# Side-chain replacements in a minibinder against an AsnC-family regulator

An arginine on one of the target's helices was the most distinctive residue of this site, offering both a charged tip for pairing with acids and a long stem for packing. The target was an AsnC-family transcriptional regulator from Pseudomonadota, or possibly one domain of it.

Target sequence: MQLKDLDKRDRQILNFLQEDGRLTNAELAEKVSLSPSACLRRVKQLEESGLVSGYHMMLDAKACGLTGAAFVFVTLEGQGRDILARFERAVKEINEIQDCYLLAGEYDYLLRVVYQDAADLERIHHDILTNLPGVVRVNSTLTLRAVKHTTKINM

Starting sequence of the 84-residue minibinder: HLAGMSREELREKAGELFYLVEMAKSLDEEQAADDQIYEVSQLLEVKNLEKFLDYGFKLGDQFKNGEISEQQFFQKVVDYLAAQ

Co-folded model of the target and the binder:
Amino acid sequence: MQLKDLDKRDRQILNFLQEDGRLTNAELAEKVSLSPSACLRRVKQLEESGLVSGYHMMLDAKACGLTGAAFVFVTLEGQGRDILARFERAVKEINEIQDCYLLAGEYDYLLRVVYQDAADLERIHHDILTNLPGVVRVNSTLTLRAVKHTTKINM
Amino acid sequence: HLAGMSREELREKAGELFYLVEMAKSLDEEQAADDQIYEVSQLLEVKNLEKFLDYGFKLGDQFKNGEISEQQFFQKVVDYLAAQ
């Protein structure tokens, strides 16, 4: 199924499930005006199409004691494929790093790290970030507050 | 007319409908067949609708992949419903 083949009902299904992934098939079918069997088939077709990357419970970071986030610009010692691969493999194993992007331009990577407090951030910087493979320089920018954070792609 | 069918006729109709879904040439045809699958399921008082639909969808994939024949697909749906 290609994106251009999505009809109104397919788009509604995707929008509703992005708001509440725990909707039962019966509830979803009612919301999109399909029979339960038609709704279930469409949901399965959408999932098999590769458009749906997964279903996830979302936690509130502040409620979990993670009161802060920082953006970290990283410079590596080189641009060789082996160096990039080692860095990326290491990053994937670190829970404090929530996002990692390869950049074009002055810096090599942008990370988003979450932390409990200033002492925790110092630990992350000292014990984790500077010890990542190939890291030459780390430049951190603290956030003051999160204004908008969404995973929704409006369909 | 589904409401006038015997339980045996309804089970056979379900088998036909699952095949028709796989052979549908449009979303409208697919949805119409799915709507009738739902109606037949209600008339047969299918115990767990989603489990039945999941099984039928799996059989449809096996049919399209050449793992089972059209007749095997039909008969497996009928047998599942008869075993309810």

All structures and outcomes here came from computer predictions assessed at the interface, and none was measured.

That arginine was the target's Arg41. In the starting design it formed salt bridges with the binder's Glu22, on helix 1, and Asp34, on helix 2, while Phe57 leaned against it from helix 3. Each round made one or two replacements in the parent, meaning the best design so far, and was compared with that parent.

Round 1. Glu30Asn scored below the parent. On binder helix 2, the glutamate had rested against the target's Arg41 and hydrogen-bonded to its Gln45. The variant could not be placed reliably on the target, so its contacts were unknown, but the shorter asparagine may have lacked the necessary reach.

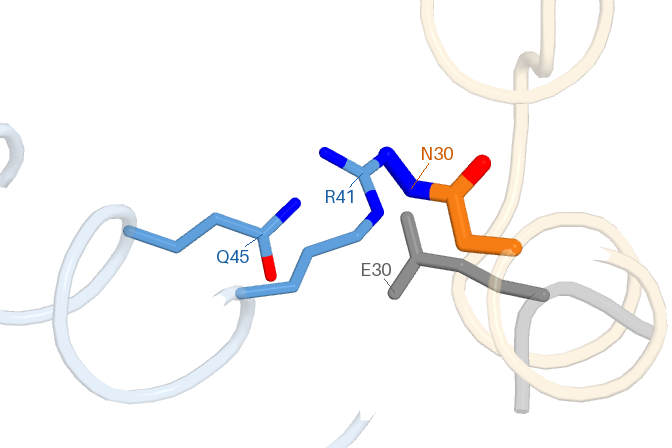
Glu30Asn is shown with the old side chain in gray, the new one in orange, and target residues Arg41 and Gln45 in blue. Each close-up shows one of several predicted models, with close polar atoms joined by dashes; the text follows the consensus of the predictions, so the two can differ.

Round 2. Asp34Ala and Phe57Ile together scored far below the parent. Besides its salt bridge, the binder's Asp34 had made a backbone hydrogen bond with target Ser37 and packed against Ser37, Ala38 and Arg41. Binder Phe57 had covered the target's Leu40, Arg41 and Lys44. No dependable pose emerged, and the cost could have come from losing the charge, the ring or both.

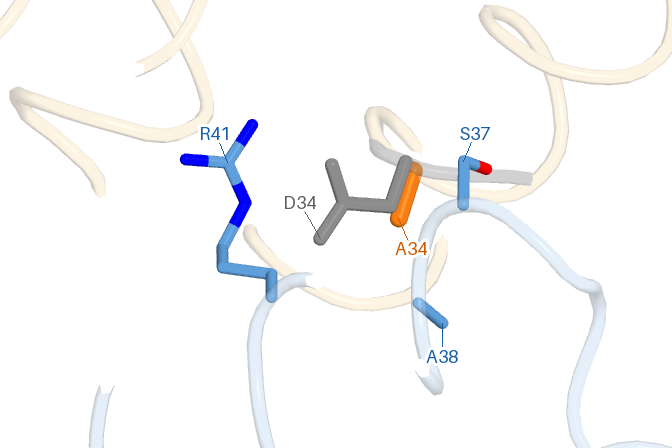
Asp34Ala is overlaid on the parent's pose beside target Ser37, Ala38 and Arg41.

Round 3. With Gln31Trp, the design scored far below the parent. This helix 2 glutamine had lain against the target's Leu34 and hydrogen-bonded to its Arg42. The new arrangement was uncertain, but tryptophan is bulky and has no side-chain oxygen to accept a bond from arginine, either of which might have mattered.

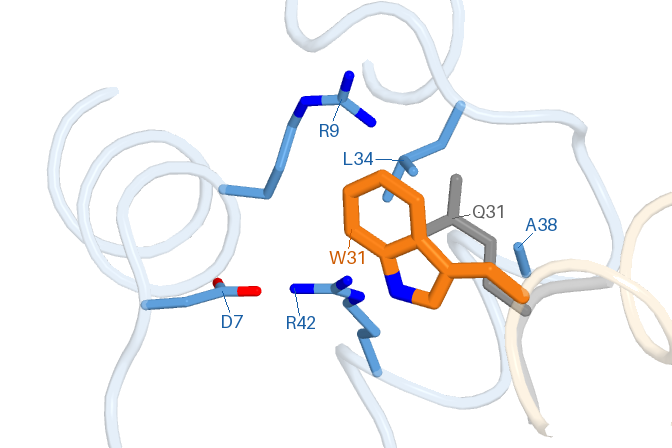
Gln31Trp is laid onto the parent's pose among target Asp7, Arg9, Leu34, Ala38 and Arg42.

Round 4. Glu50Asn, on binder helix 3, also scored far below the parent. The glutamate had packed against target Leu40, and the variant gave no trustworthy pose. A shorter side chain may have lost that packing, although this hardly explained so large a drop.

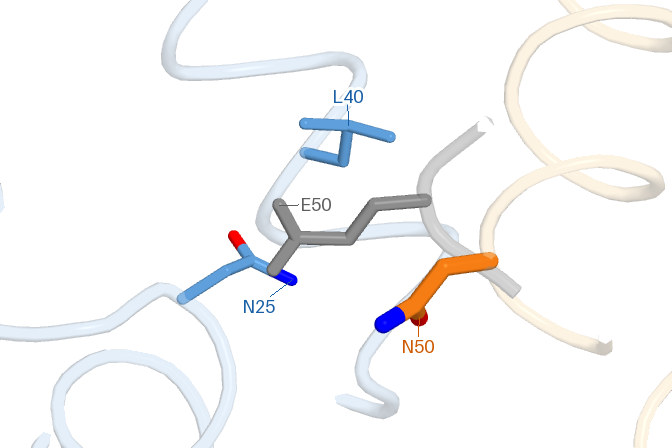
Glu50Asn appears with target Asn25 and Leu40.

Round 5. The replacement Tyr38Gly scored far below the parent. From helix 2, the tyrosine had sat against the target's Ser35 and Pro36, where a loop ran into a helix. The variant's position was unresolved. Aromatic rings pack well on proline, whereas glycine probably left that surface bare and may also have loosened the binder's helix.

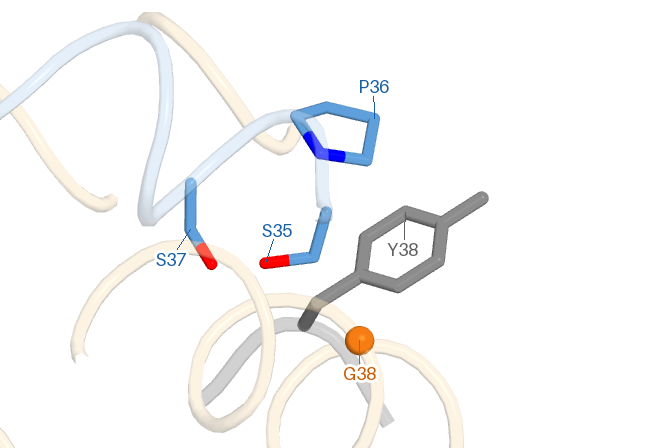
Tyr38Gly is superimposed on the parent's pose next to target Ser35, Pro36 and Ser37.

Round 6. Pairing Gln36His with Phe57Gln gave a design that scored far below the parent and had no reliable placement. The binder's Gln36 had made no lasting contact with the target. Suspicion therefore fell on the loss of the phenylalanine ring from target Leu40 and the stems of Arg41 and Lys44, though neither replacement was tested alone.

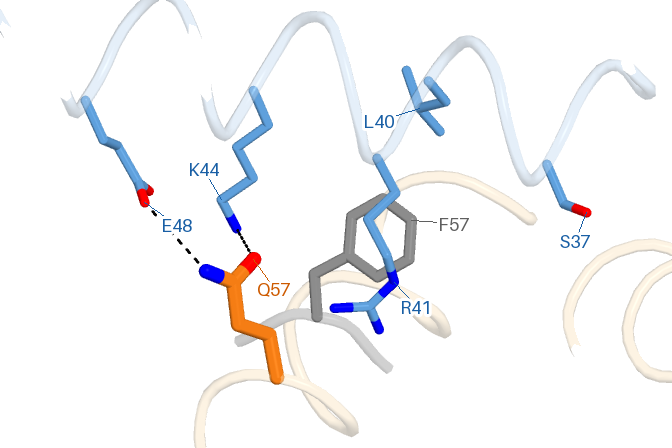
Phe57Gln is shown with target Ser37, Leu40, Arg41, Lys44 and Glu48.

Round 7. Glu30His with Gln31Ile scored below the parent. These helix 2 neighbours had hydrogen-bonded to the target's Gln45 and Arg42, respectively. Isoleucine's side chain cannot make such a bond, and histidine presents its polar atoms differently. With the pose in doubt, either change could have been responsible.

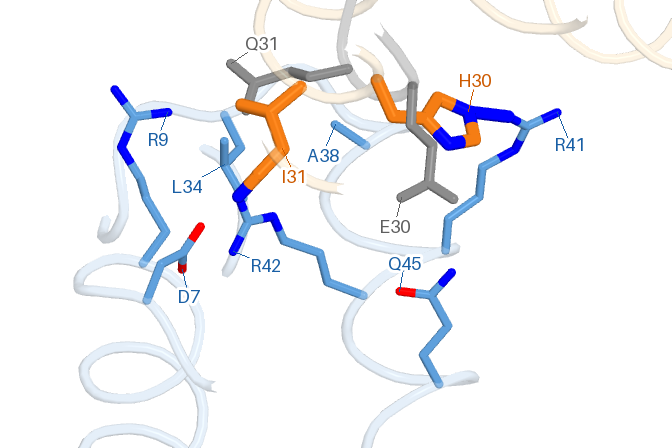
Glu30His and Gln31Ile are drawn with target residues including Leu34, Arg41, Arg42 and Gln45.

Round 8. The combination of Leu27Tyr and Leu53Gln scored far below the parent. Leu27, on binder helix 2, had only grazed target Asp7, while Leu53, on helix 3, had packed against target Ser37 and Leu40. A polar amide plausibly suited that packing less well, but the complex was too uncertain to rule out the tyrosine.

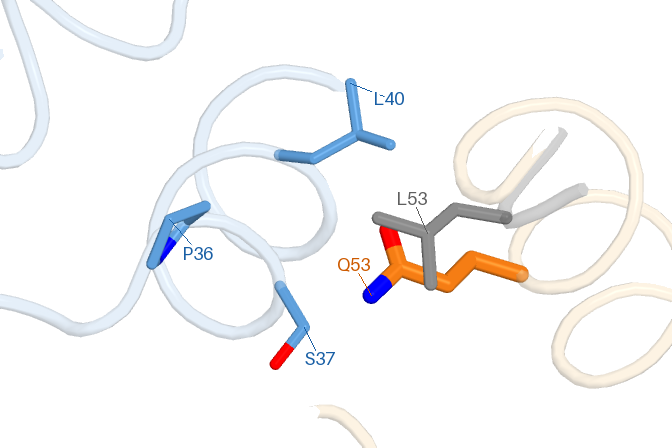
Leu53Gln appears beside target Pro36, Ser37 and Leu40.

Round 9. Glu22Trp plus Glu30Tyr scored far below the parent. Both binder glutamates had met target Arg41, the first through a salt bridge and the second through packing. No clear binding arrangement was predicted. The large rings may have crowded the arginine, and the salt bridge from position 22 was no longer possible.

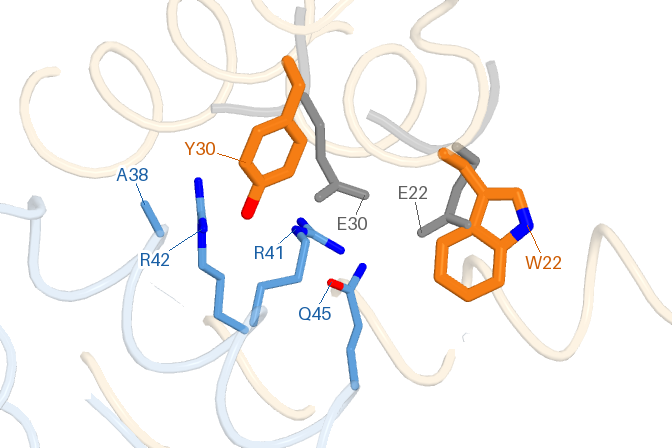
Glu22Trp and Glu30Tyr are overlaid on the parent's pose with target Ala38, Arg41, Arg42 and Gln45.

Round 10. On its own, Leu49Tyr scored far below the parent. This helix 3 leucine had merely brushed target Pro36, and the variant had no credible pose, so the contacts did not explain the result. Perhaps the larger ring disturbed the binder's own packing.

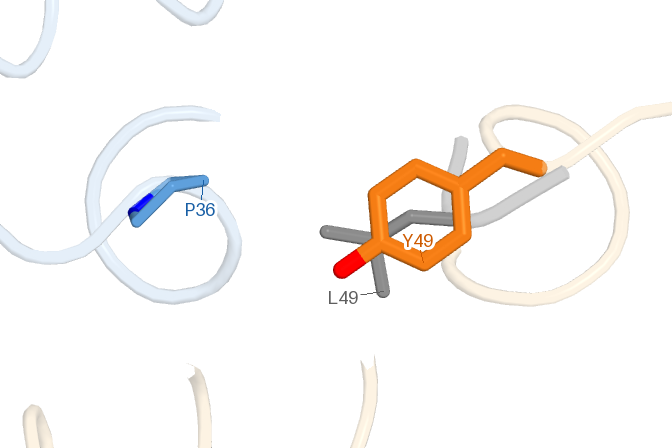
Leu49Tyr is shown near target Pro36.

Round 11. A design carrying Glu30Asp and Asp54Leu scored below the parent. The first replacement kept the charge but shortened the side chain that had reached target Arg41 and Gln45. The second removed the helix 3 acid that had formed a salt bridge with target Lys44. The new contacts could not be trusted, and this round did not separate the two effects.

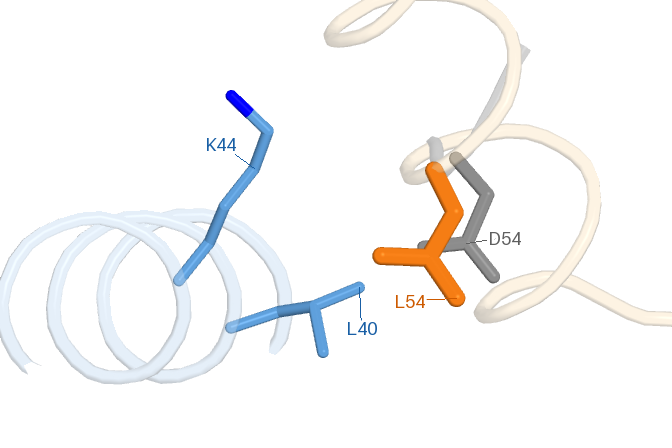
Asp54Leu is drawn with target Leu40 and Lys44.

Round 12. Tyr38His scored far below the parent and left the binder's placement unsettled. Histidine kept a ring where tyrosine had covered target Ser35 and Pro36, but a smaller, more polar ring was apparently no substitute.

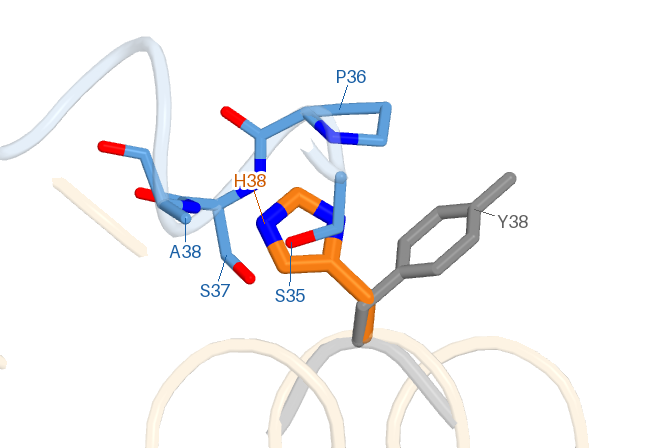
Tyr38His is laid onto the parent's pose by target Ser35, Pro36, Ser37 and Ala38.

Round 13. At the same position, Tyr38Thr scored below the parent, again without a dependable pose. Threonine probably could not span target Ser35 and Pro36 as tyrosine had. It nevertheless cost less than either glycine or histidine, so size alone did not account for the order.

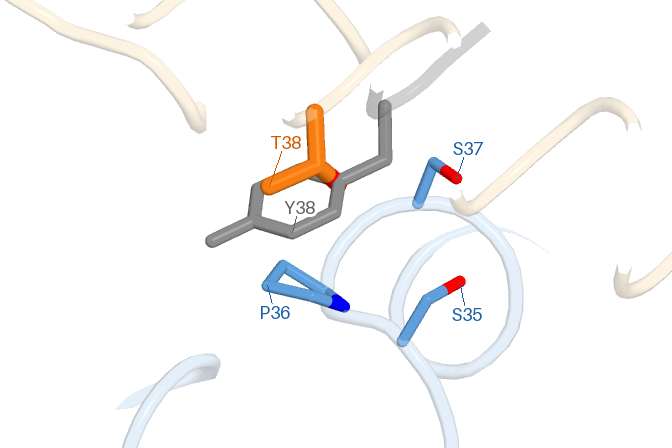
Tyr38Thr appears with target Ser35, Pro36 and Ser37.

Round 14. Made together, Leu27Val and Glu50Lys scored below the parent. Valine shortened a side chain that had scarcely reached target Asp7, and lysine reversed the charge of one that had rested on target Leu40. Added positive charge may have been unwelcome near that largely basic target helix, but the pose was doubtful and neither change was isolated.

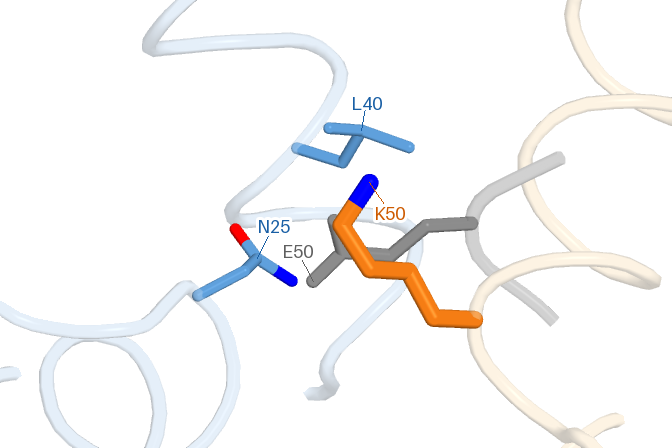
Glu50Lys is shown beside target Asn25 and Leu40.

Round 15. Gln31Met scored far below the parent, which was still the starting design. Methionine is close to glutamine in size and could in principle have packed on target Leu34, but it is a poor hydrogen-bond partner for Arg42. Although no firm pose was available, this result and the tryptophan and isoleucine variants suggested that the amide mattered.

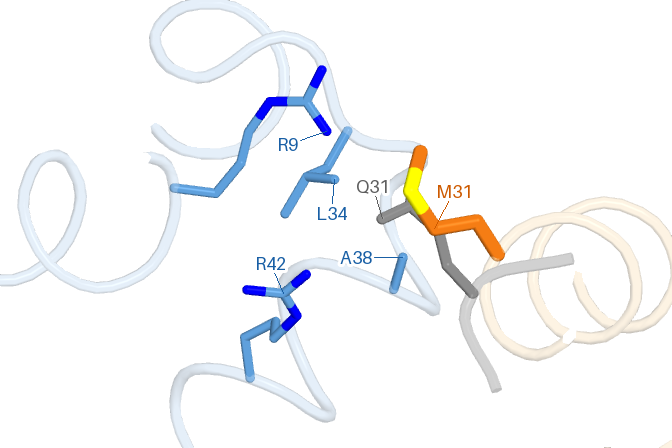
Gln31Met is drawn among target Arg9, Leu34, Ala38 and Arg42.

Round 16. Glu30Gln scored far above the parent and was carried forward. Like the glutamate, the glutamine packed against target Arg41 and hydrogen-bonded to Gln45, and nearby the binder's Leu27 now settled against target Asp7. Set beside the shorter asparagine and aspartate, this suggested that the position needed its full length and preferred a neutral amide. Such similar contacts, however, did not explain the size of the gain.

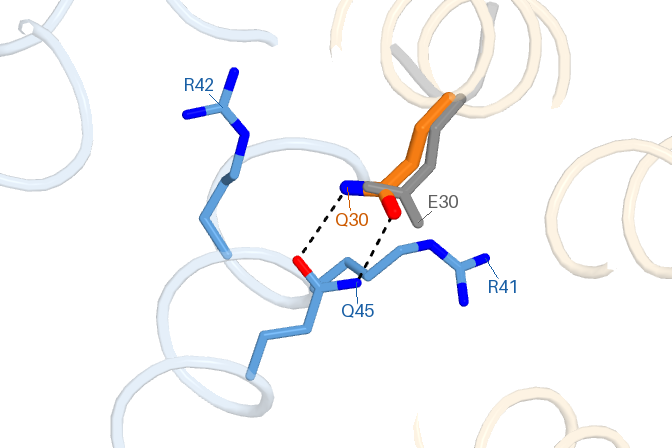
Glu30Gln appears with target Arg41, Arg42 and Gln45.

Round 17. Leu27Lys scored above the new parent and was kept alongside Gln30. The leucine had lain against the target's Asp7 and Arg42. The lysine still packed on Asp7, but it also formed salt bridges with target Asp7 and Asp10 and a hydrogen bond to the backbone of Asp5. Matching this acidic patch presumably outweighed sitting near the positive charge of Arg42.

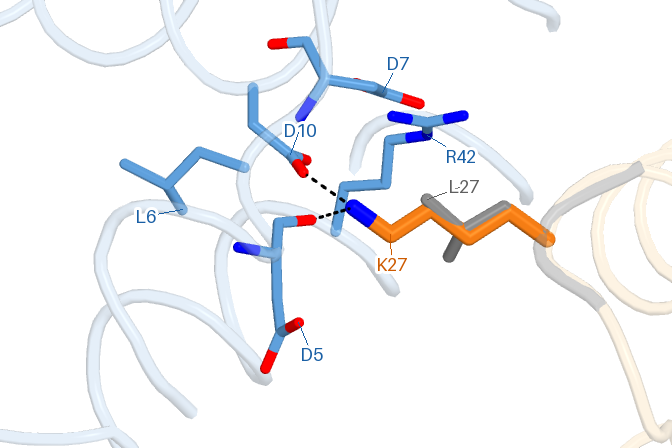
Leu27Lys is shown with target Asp5, Leu6, Asp7, Asp10 and Arg42.

Round 18. With Val21Ala and Asp54Leu, the design scored above the parent, and both replacements were retained. On helix 1, valine had packed against target Arg41, which alanine only skimmed. On helix 3, leucine traded the salt bridge to target Lys44 for packing on Leu40 and Lys44, perhaps extending the nonpolar face formed by binder Leu53 and Phe57. Neither replacement could take the credit alone, and Asp54Leu had been part of a losing pair, on a different parent, in round 11.

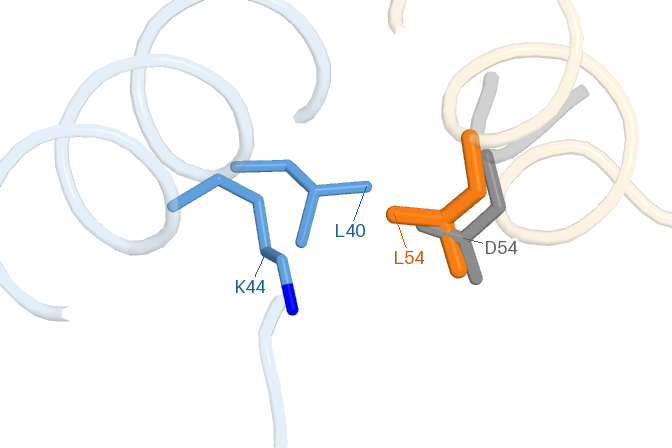
Asp54Leu appears beside target Leu40 and Lys44.

Round 19. Lys25Gln and Ser69Thr scored about level with the parent and were not kept. Both positions lay in binder loops and had no persistent contact with the target before or after, which fitted the lack of change.

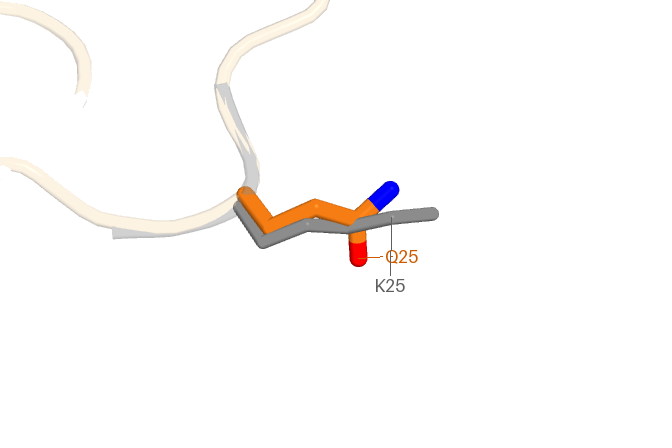
Lys25Gln is shown with no target residue near enough to be drawn.

The best design overall came from round 18 and carried Val21Ala, Leu27Lys, Glu30Gln and Asp54Leu. It scored far above the start, and its interface was predicted with confidence.

Final sequence: HLAGMSREELREKAGELFYLAEMAKSKDEQQAADDQIYEVSQLLEVKNLEKFLLYGFKLGDQFKNGEISEQQFFQKVVDYLAAQ

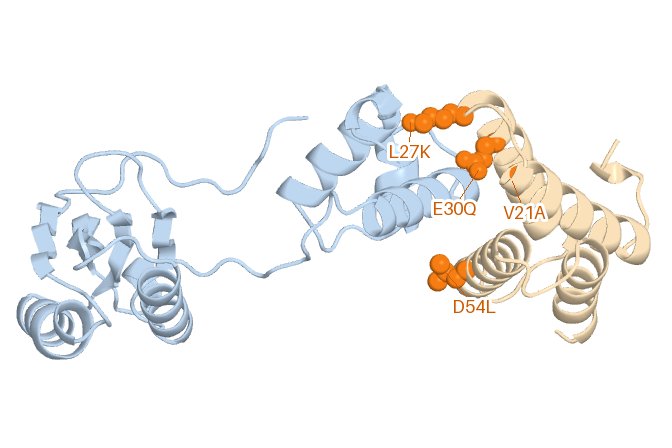
The whole final complex is shown with the target in pale blue, the binder in pale orange, and side chains that differ from the start as orange spheres.

So what did this target want from a binder? Around its Arg41, the predictions favored a design with acids at binder positions 22 and 34 and glutamine at 30. They also favored glutamine at 31, facing target Arg42, and tyrosine at 38, over target Ser35 and Pro36. At the acidic patch they preferred lysine at 27, which in the final model kept its bonds to target Asp10 and the Asp5 backbone, though not to Asp7. Along the target's Leu40 and Lys44, they favored packing from binder Glu50, Leu53, Leu54 and Phe57. The evidence for positions 22, 34, 53, 54 and 57 was less direct, resting on contacts and paired replacements.

The predictions argued against shortening the side chains at 30 and 50, putting nonpolar residues at 31, or giving up the tyrosine at 38. They also disfavored tyrosine at 49 and, more tentatively, polar residues at 53 and 57 or large rings at 22 and 30.